Student: The target is the sensor histidine kinase RcsC from Nitrosocosmicus.

Target sequence: MKLLAIDDNIDITRLVAEYCKREKIDCKEINDGEKGLFEIQKRHYDLILLDVAMPFYTGFDILRQLKKQGVRHKRIVILTGYNLKIEGIADYMDVGVREILKKPIGFDRFDMVVKSYLTNEKRPIHQEHK

Starting minibinder sequence: MEDLEDLTEEELPFDAAAAEYVERQKEYQRNGEMFGFSDERLDEIRDVLEEIKEKSKNKTIRLQALWLLNYIKQVREQKEAAQ

Structure prediction before any mutation:
Amino acid sequence: MKLLAIDDNIDITRLVAEYCKREKIDCKEINDGEKGLFEIQKRHYDLILLDVAMPFYTGFDILRQLKKQGVRHKRIVILTGYNLKIEGIADYMDVGVREILKKPIGFDRFDMVVKSYLTNEKRPIHQEHK
Amino acid sequence: MEDLEDLTEEELPFDAAAAEYVERQKEYQRNGEMFGFSDERLDEIRDVLEEIKEKSKNKTIRLQALWLLNYIKQVREQKEAAQ
């Protein structure tokens, strides 16, 4: 099982990597949006954790480029500090955006989401109310 | 109270107390209550979690303390950004 974490906040990618080490998940950390895009195009990952609020090259820039290039069927979970509604990502569902995980991220919630995707369970896209 | 009858395990009483403390903070986290805590209270929690991260011999407790520390940092960042 391979997990890609793309977030400019090194503390976040390090938290994910420490989790993956404990769970014996192969993890790649990327702290730059453009390098994150290249990595998504280069290798297959069972789960991609994508921060949208990165400087210079955002997670939305990555999604836009993937869509423009016709990339499909990824498994992408968005990390966000905003109340981002599913309507805000509707254009990228064909790329593979599956769920929005709101920051700050707690261990138990993170663990449940990661295990649900890595055990091949399909989760419906959750729409946050209020 | 962790009344452990084991004799010489200095880390065992600490880890029992640490586990209880971590679980209490996770309850606050799960309920969203930390967004309502004062900076002073968050400082106190941070200091205890840093000690747990440094001293605990249990890798699971250390990982959970690390996640809570980052959670508190993110809570503070989000509250500042909302101003």

Tutor: All structures and binding effects discussed here are computed predictions, not experimental measurements.

Student: The first mutant carries binder swaps T60L and Y71E, both in helix 3. What do the old residues touch, and what happens?

Tutor: The starting design has no reliable placement on the target, so their contacts are unknown. With the swaps, the modelled interface improves, and this becomes the running best. L60 rests against target R22 and F107, and E71 against target P104. Leucine plausibly offers F107 a better nonpolar partner, though either swap could be responsible.

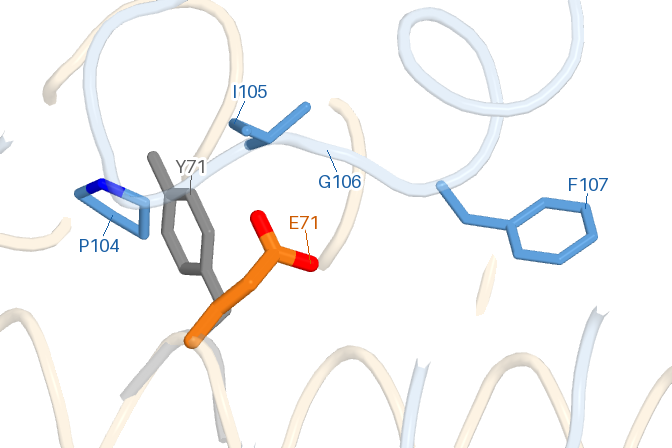
Y71E near target P104, I105, G106 and F107, with the old side chain gray, the new one orange and target residues blue. Throughout, dashed lines are the polar contacts of just the one model drawn; the text follows the consensus of the predictions, so the two can differ.

Student: What about K59S, in the same binder helix?

Tutor: K59 has no consistent contact with the target. Predicted binding is improved, so the swap joins the running best. S59 hydrogen-bonds to target R22. A small, neutral hydroxyl group probably suits that arginine better than another positive side chain does.

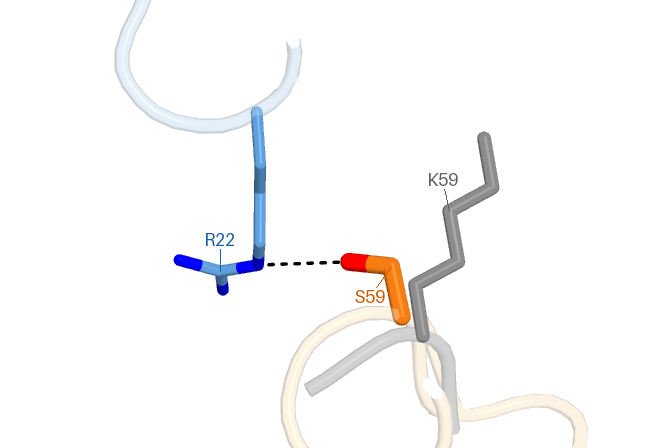
Binder swap K59S beside target R22.

Student: Binder Q74, also in helix 3, lies against target P104. How does Q74T fare?

Tutor: It comes out behind in the prediction, and Q74 stays. Threonine still touches P104, so the contacts don't explain the result. Its branching next to the backbone may suit the helix less well.

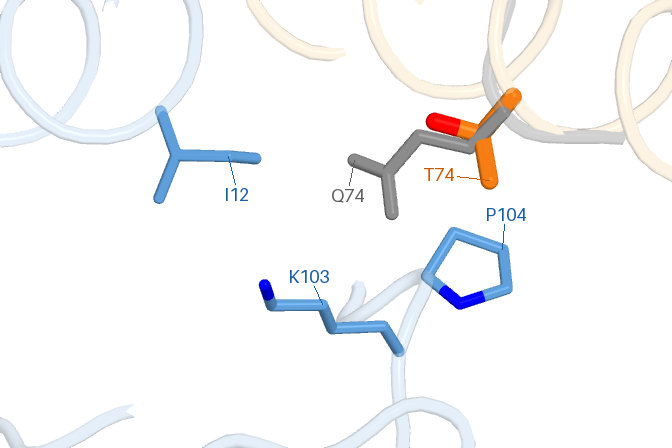
Q74T with target I12, K103 and P104.

Student: And Q64L, where the binder's helix 3 meets target F107?

Tutor: The modelled interface deteriorates. Leucine keeps the F107 contact, and binder E23 no longer sits near the like-charged target D108. Neither explains the setback, but an aromatic neighbor evidently doesn't guarantee that a more hydrophobic residue will help.

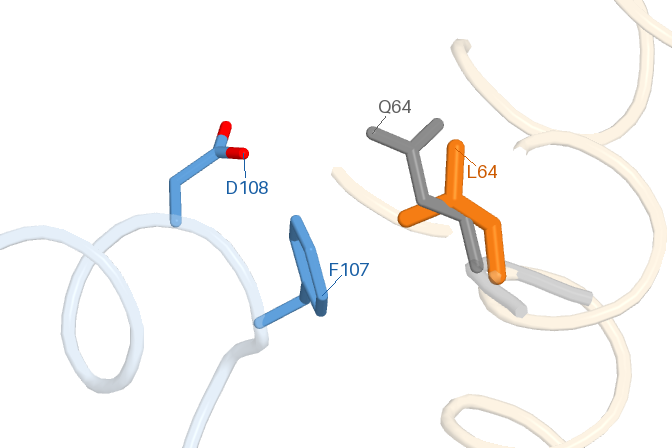
Q64L near target F107 and D108.

Student: Further along that helix, binder N70 touches target L15. What does N70V do?

Tutor: Predicted binding is essentially unchanged, and the running best keeps N70. Valine touches both L15 and D11 on the target. Any gain against the leucine may be offset by placing a nonpolar group beside a charge.

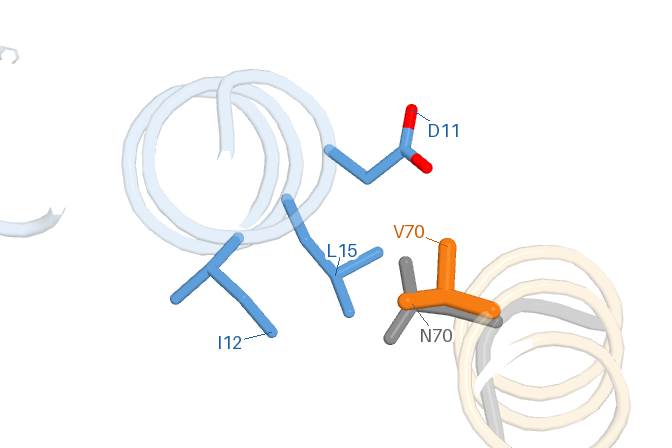
N70V with target D11, I12 and L15.

Student: The next mutant pairs K26Y with L60V. What is being replaced?

Tutor: Binder K26, in helix 1, forms a salt bridge with target D108, while L60 sits against target R22 and F107. Predicted binding is sharply reduced, and the binder can no longer be placed reliably. Tyrosine lacks the positive charge and valine has less reach than leucine, so either could contribute.

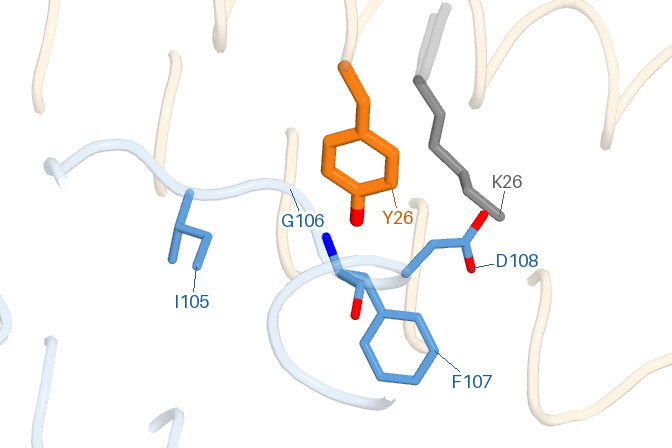
K26Y with target I105, G106, F107 and D108.

Student: Binder S59 hydrogen-bonds to target R22, and Q74 contacts target P104. What comes of S59A with Q74R?

Tutor: This mutant falls far behind in the prediction, with no dependable arrangement from which to read contacts. Alanine cannot make serine's hydrogen bond, and arginine may be unwelcome near target K103. The two effects can't be separated.

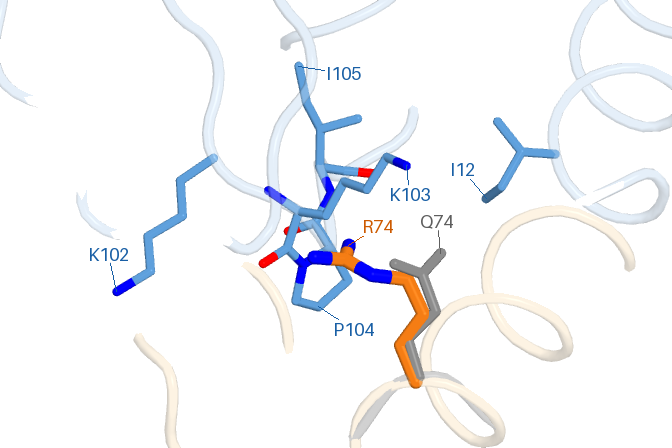
Q74R laid onto the earlier design's pose, with target I12, K102, K103, P104 and I105.

Student: How about E2D, V22I and E71N together?

Tutor: Binder E2, in a loop, and V22, in helix 1, make no lasting target contact. In the running best, E71 touches target P104 and hydrogen-bonds to the backbone of G106. The modelled interface improves greatly, and all three swaps carry forward. D2 and I22 still lack steady contacts. N71 keeps P104 but bonds to the backbone of target I105, and binder F35 now meets P104 too. The shorter, neutral amide may fit this target loop better, although the swaps' separate shares are unknown.

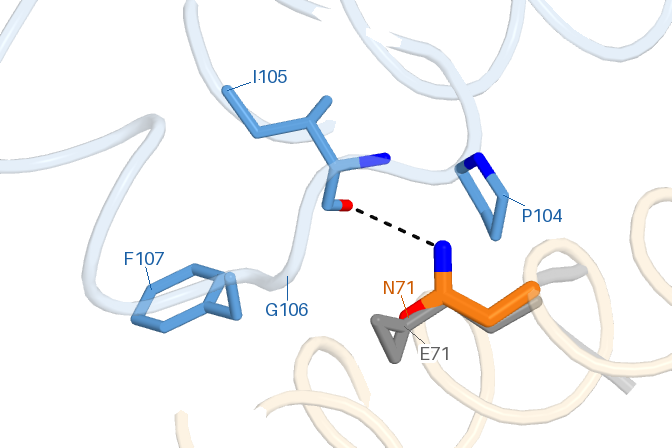
E71N beside target P104, I105, G106 and F107.

Student: Binder K26 pairs with target D108, and S59 with target R22. What if both become acidic, through K26E and S59D?

Tutor: That is predicted to destabilize the complex severely. E26 puts a negative charge beside D108, probably turning attraction into repulsion. D59 might seem a natural partner for R22, yet it only grazes it, and the hydrogen bond is gone.

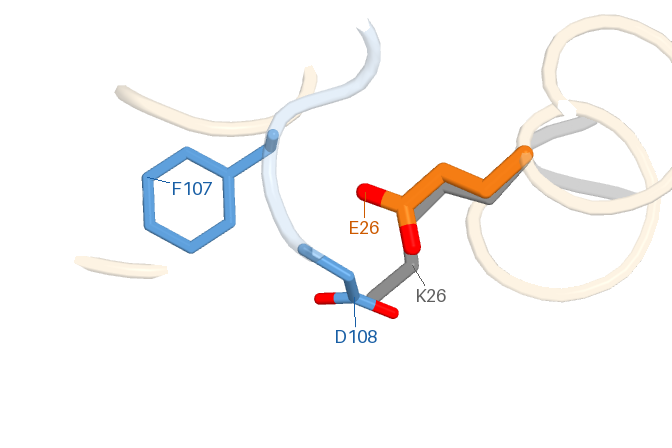
K26E near target F107 and D108.

Student: What happens with L63K and K73R, both in the binder's helix 3?

Tutor: L63 nestles among target E18, Y19, R22 and F107, and K73 makes a salt bridge with target D11. Predicted binding is greatly reduced, and no trustworthy binding position emerges. Since K73R preserves its charge, the likelier cause is a charged lysine in the partly aromatic site around 63, though that is an inference.

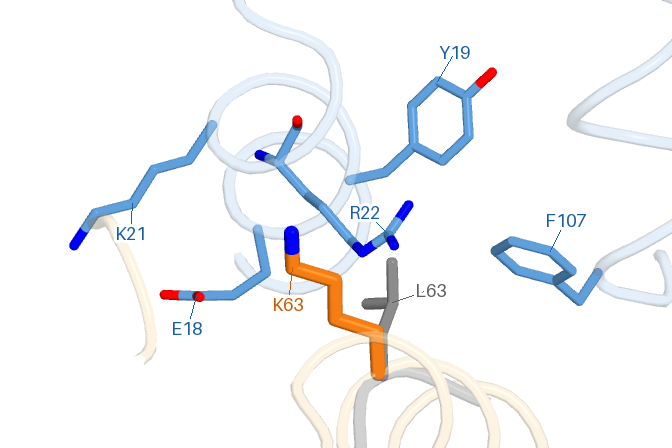
L63K laid onto the earlier design's pose, with target E18, Y19, K21, R22 and F107.

Student: Binder L63 occupies that site, and L66, a helical turn away, touches target L15 and E18. How do L63W and L66W do?

Tutor: The modelled interface deteriorates markedly. Both tryptophans retain the old partners, W63 adds target L15, and binder Q29 gains a hydrogen bond to the backbone of target G106. However, binder L60 loses target F107, and binder W67 loses target Y19. The large rings seem to displace their neighbors' packing.

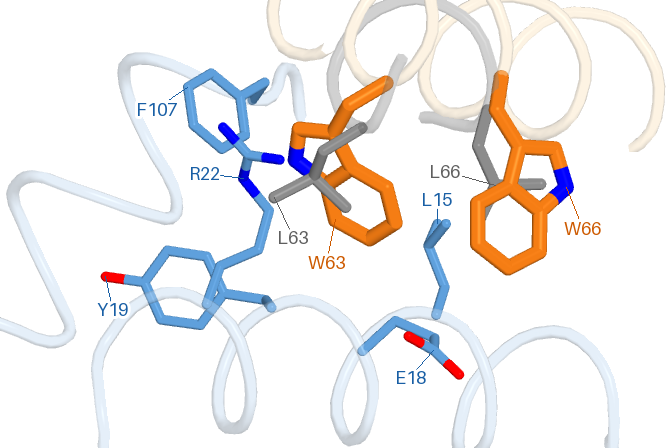
L63W and L66W with target L15, E18, Y19, R22 and F107.

Student: And L63P alone, replacing the same leucine among target E18, Y19, R22 and F107?

Tutor: It comes out far behind in the prediction, and the binder finds no clear seat on the target. Proline lacks the backbone hydrogen that a helix needs, so it probably distorts helix 3 while also removing leucine's packing.

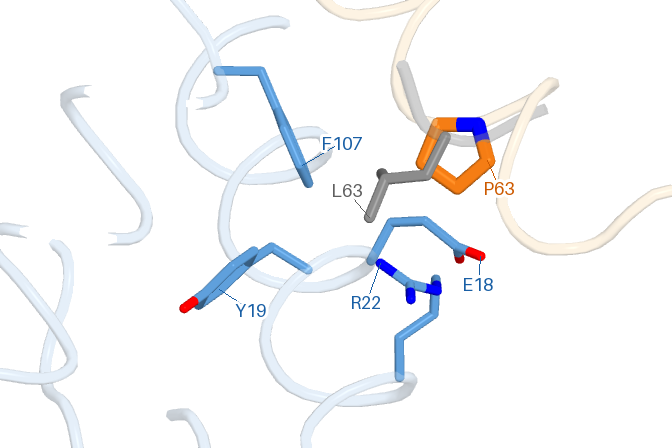
L63P with target E18, Y19, R22 and F107.

Student: Another mutant combines F35W, N70F and Q78E. Where do those sit?

Tutor: F35, in a binder loop, leans on target P104. In helix 3, N70 touches target L15, and Q78 hydrogen-bonds to the backbone of target K103. The combination is predicted to destabilize the complex strongly. F70 spreads over target D11, I12 and L15, but W35 has no steady contact and E78 only brushes K103 and P104. Binder Q29 also loses its hydrogen bond to the P104 backbone, and N71 its packing there. Loosening around that target loop probably outweighs anything F70 adds.

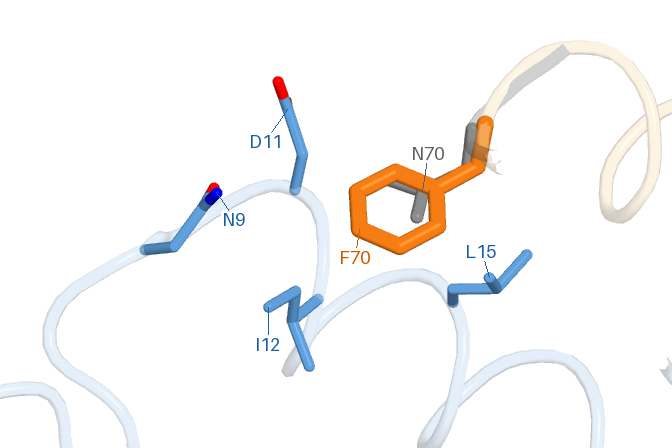
N70F with target N9, D11, I12 and L15.

Student: What about K26E with L63F, changing the binder's partner for target D108 and its leucine beside target Y19 and F107?

Tutor: Predicted binding is reduced. E26 faces the like charge of D108, although binder E23 is no longer close to it. F63 keeps leucine's contacts and adds target L15, while binder L66 loses target E18. The charge reversal may account for the decline, leaving phenylalanine's own effect uncertain.

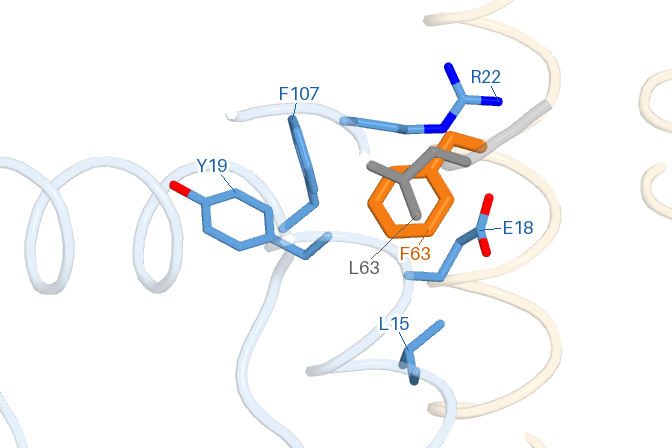
L63F among target L15, E18, Y19, R22 and F107.

Student: Suppose K26E comes with F35Y instead, at the binder's contacts with target D108 and P104?

Tutor: Then the modelled interface deteriorates substantially. E26 again lies near D108, Y35 scarcely reaches P104, and binder W67 loses its contact with target G106. Repulsion probably contributes, and tyrosine's added hydroxyl may fit poorly where phenylalanine meets the proline.

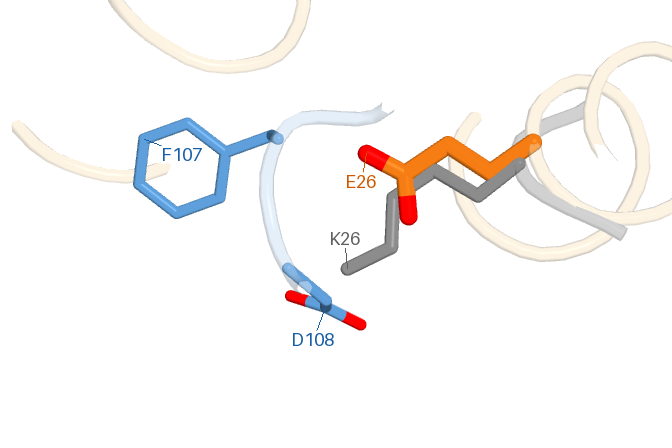
Binder swap K26E with target F107 and D108.

Student: Binder N71 touches target P104 and bonds to the I105 backbone. What does N71T do by itself?

Tutor: The mutant comes out behind in the prediction. Threonine preserves the P104 contact but not the hydrogen bond. Because this swap stands alone, it suggests that a polar group able to reach the target's backbone matters here.

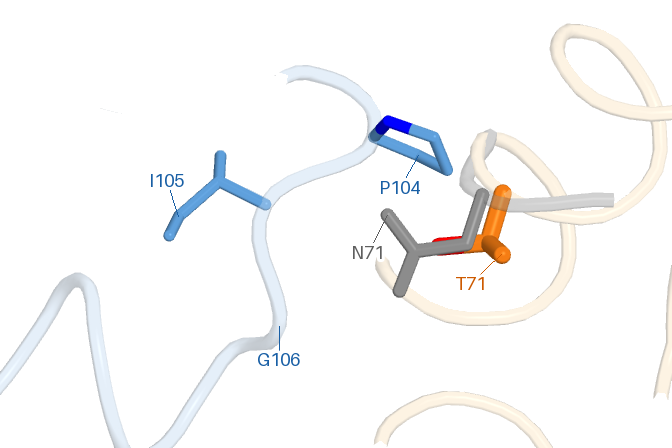
N71T beside target P104, I105 and G106.

Student: How does the binder fare with L66Y, K73N and Q74W?

Tutor: L66 lies against target L15 and E18, K73 pairs with target D11, and Q74 meets target P104. Predicted binding is much reduced. Y66 keeps the same partners and W74 extends to target G81 and K103, but N73 has no stable contact. Binder F35 also loses P104, and Q78 its bond to the K103 backbone. The missing salt bridge and crowding by tryptophan are both plausible causes.

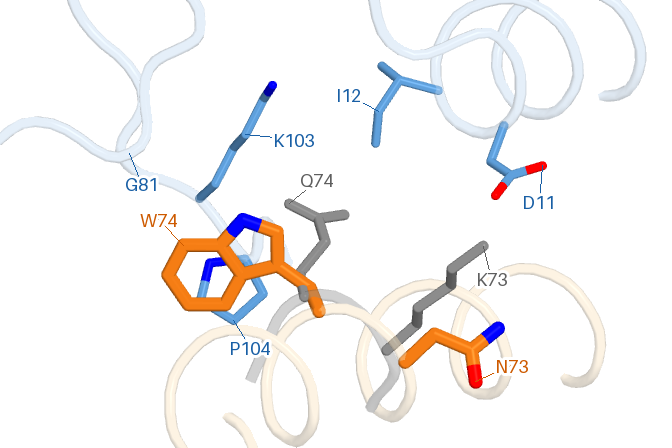
Q74W and K73N with target D11, I12, G81, K103 and P104.

Student: And L60D, L66I and V75R, all in the binder's helix 3?

Tutor: L60 contacts target R22 and F107, L66 contacts target L15 and E18, and V75 just skims target P104. These swaps are predicted to destabilize the complex greatly. D60 forms a salt bridge with R22 but gives up F107, I66 hardly meets L15, and R75 finds no steady partner. Binder Q29 and F35 lose their hold on P104, and binder E77 approaches the like-charged target D11. The new salt bridge apparently cannot repay the lost packing.

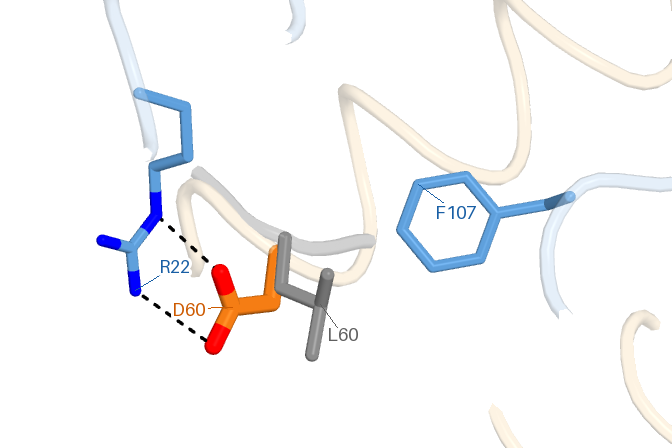
L60D with target R22 and F107.

Student: Which design is best overall?

Tutor: The one carrying E2D, V22I, K59S, T60L and Y71N, with position 71 reached by way of glutamate. It comes out far ahead of the start in the prediction, and its interface is modelled with confidence.

Final sequence: MDDLEDLTEEELPFDAAAAEYIERQKEYQRNGEMFGFSDERLDEIRDVLEEIKEKSKNSLIRLQALWLLNNIKQVREQKEAAQ

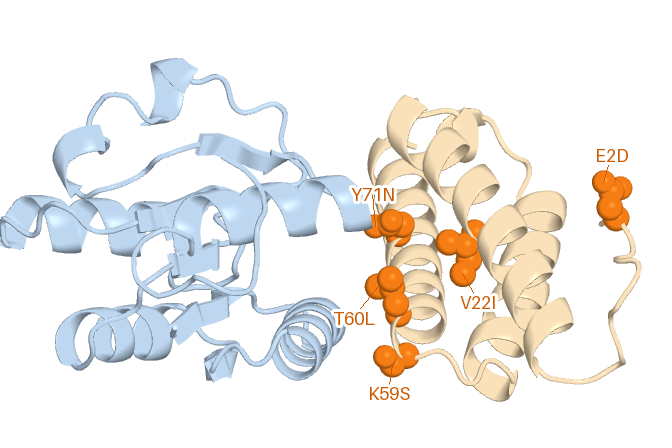
The whole final complex, with the target pale blue, the binder pale orange and side chains that differ from the start as orange spheres.

Student: So what does this target want from a binder?

Tutor: The predictions favor a nonpolar face on binder helix 3, where L60, L63, L66 and W67 together cover target L15, E18, Y19, R22 and F107. W67 also reaches target F110 and bonds to the I105 backbone, though no swap tests it. Beside F107, binder position 64 does better as glutamine than as leucine.

Along the target loop from K103 to I105, they favor amides that hydrogen-bond to the backbone, namely binder Q29, N71 and Q78, with F35 and Q74 against target P104. Around the edges, they favor a small hydrogen-bonding serine at 59 for target R22, and positive side chains at 26 and 73 for target D108 and D11.

They argue against proline at 63 and threonine at 71 or 74. With less certainty, since these swaps come in combinations, they also argue against acids at 26, 59 or 60, lysine at 63, and tryptophans that add contacts of their own while their neighbors lose theirs.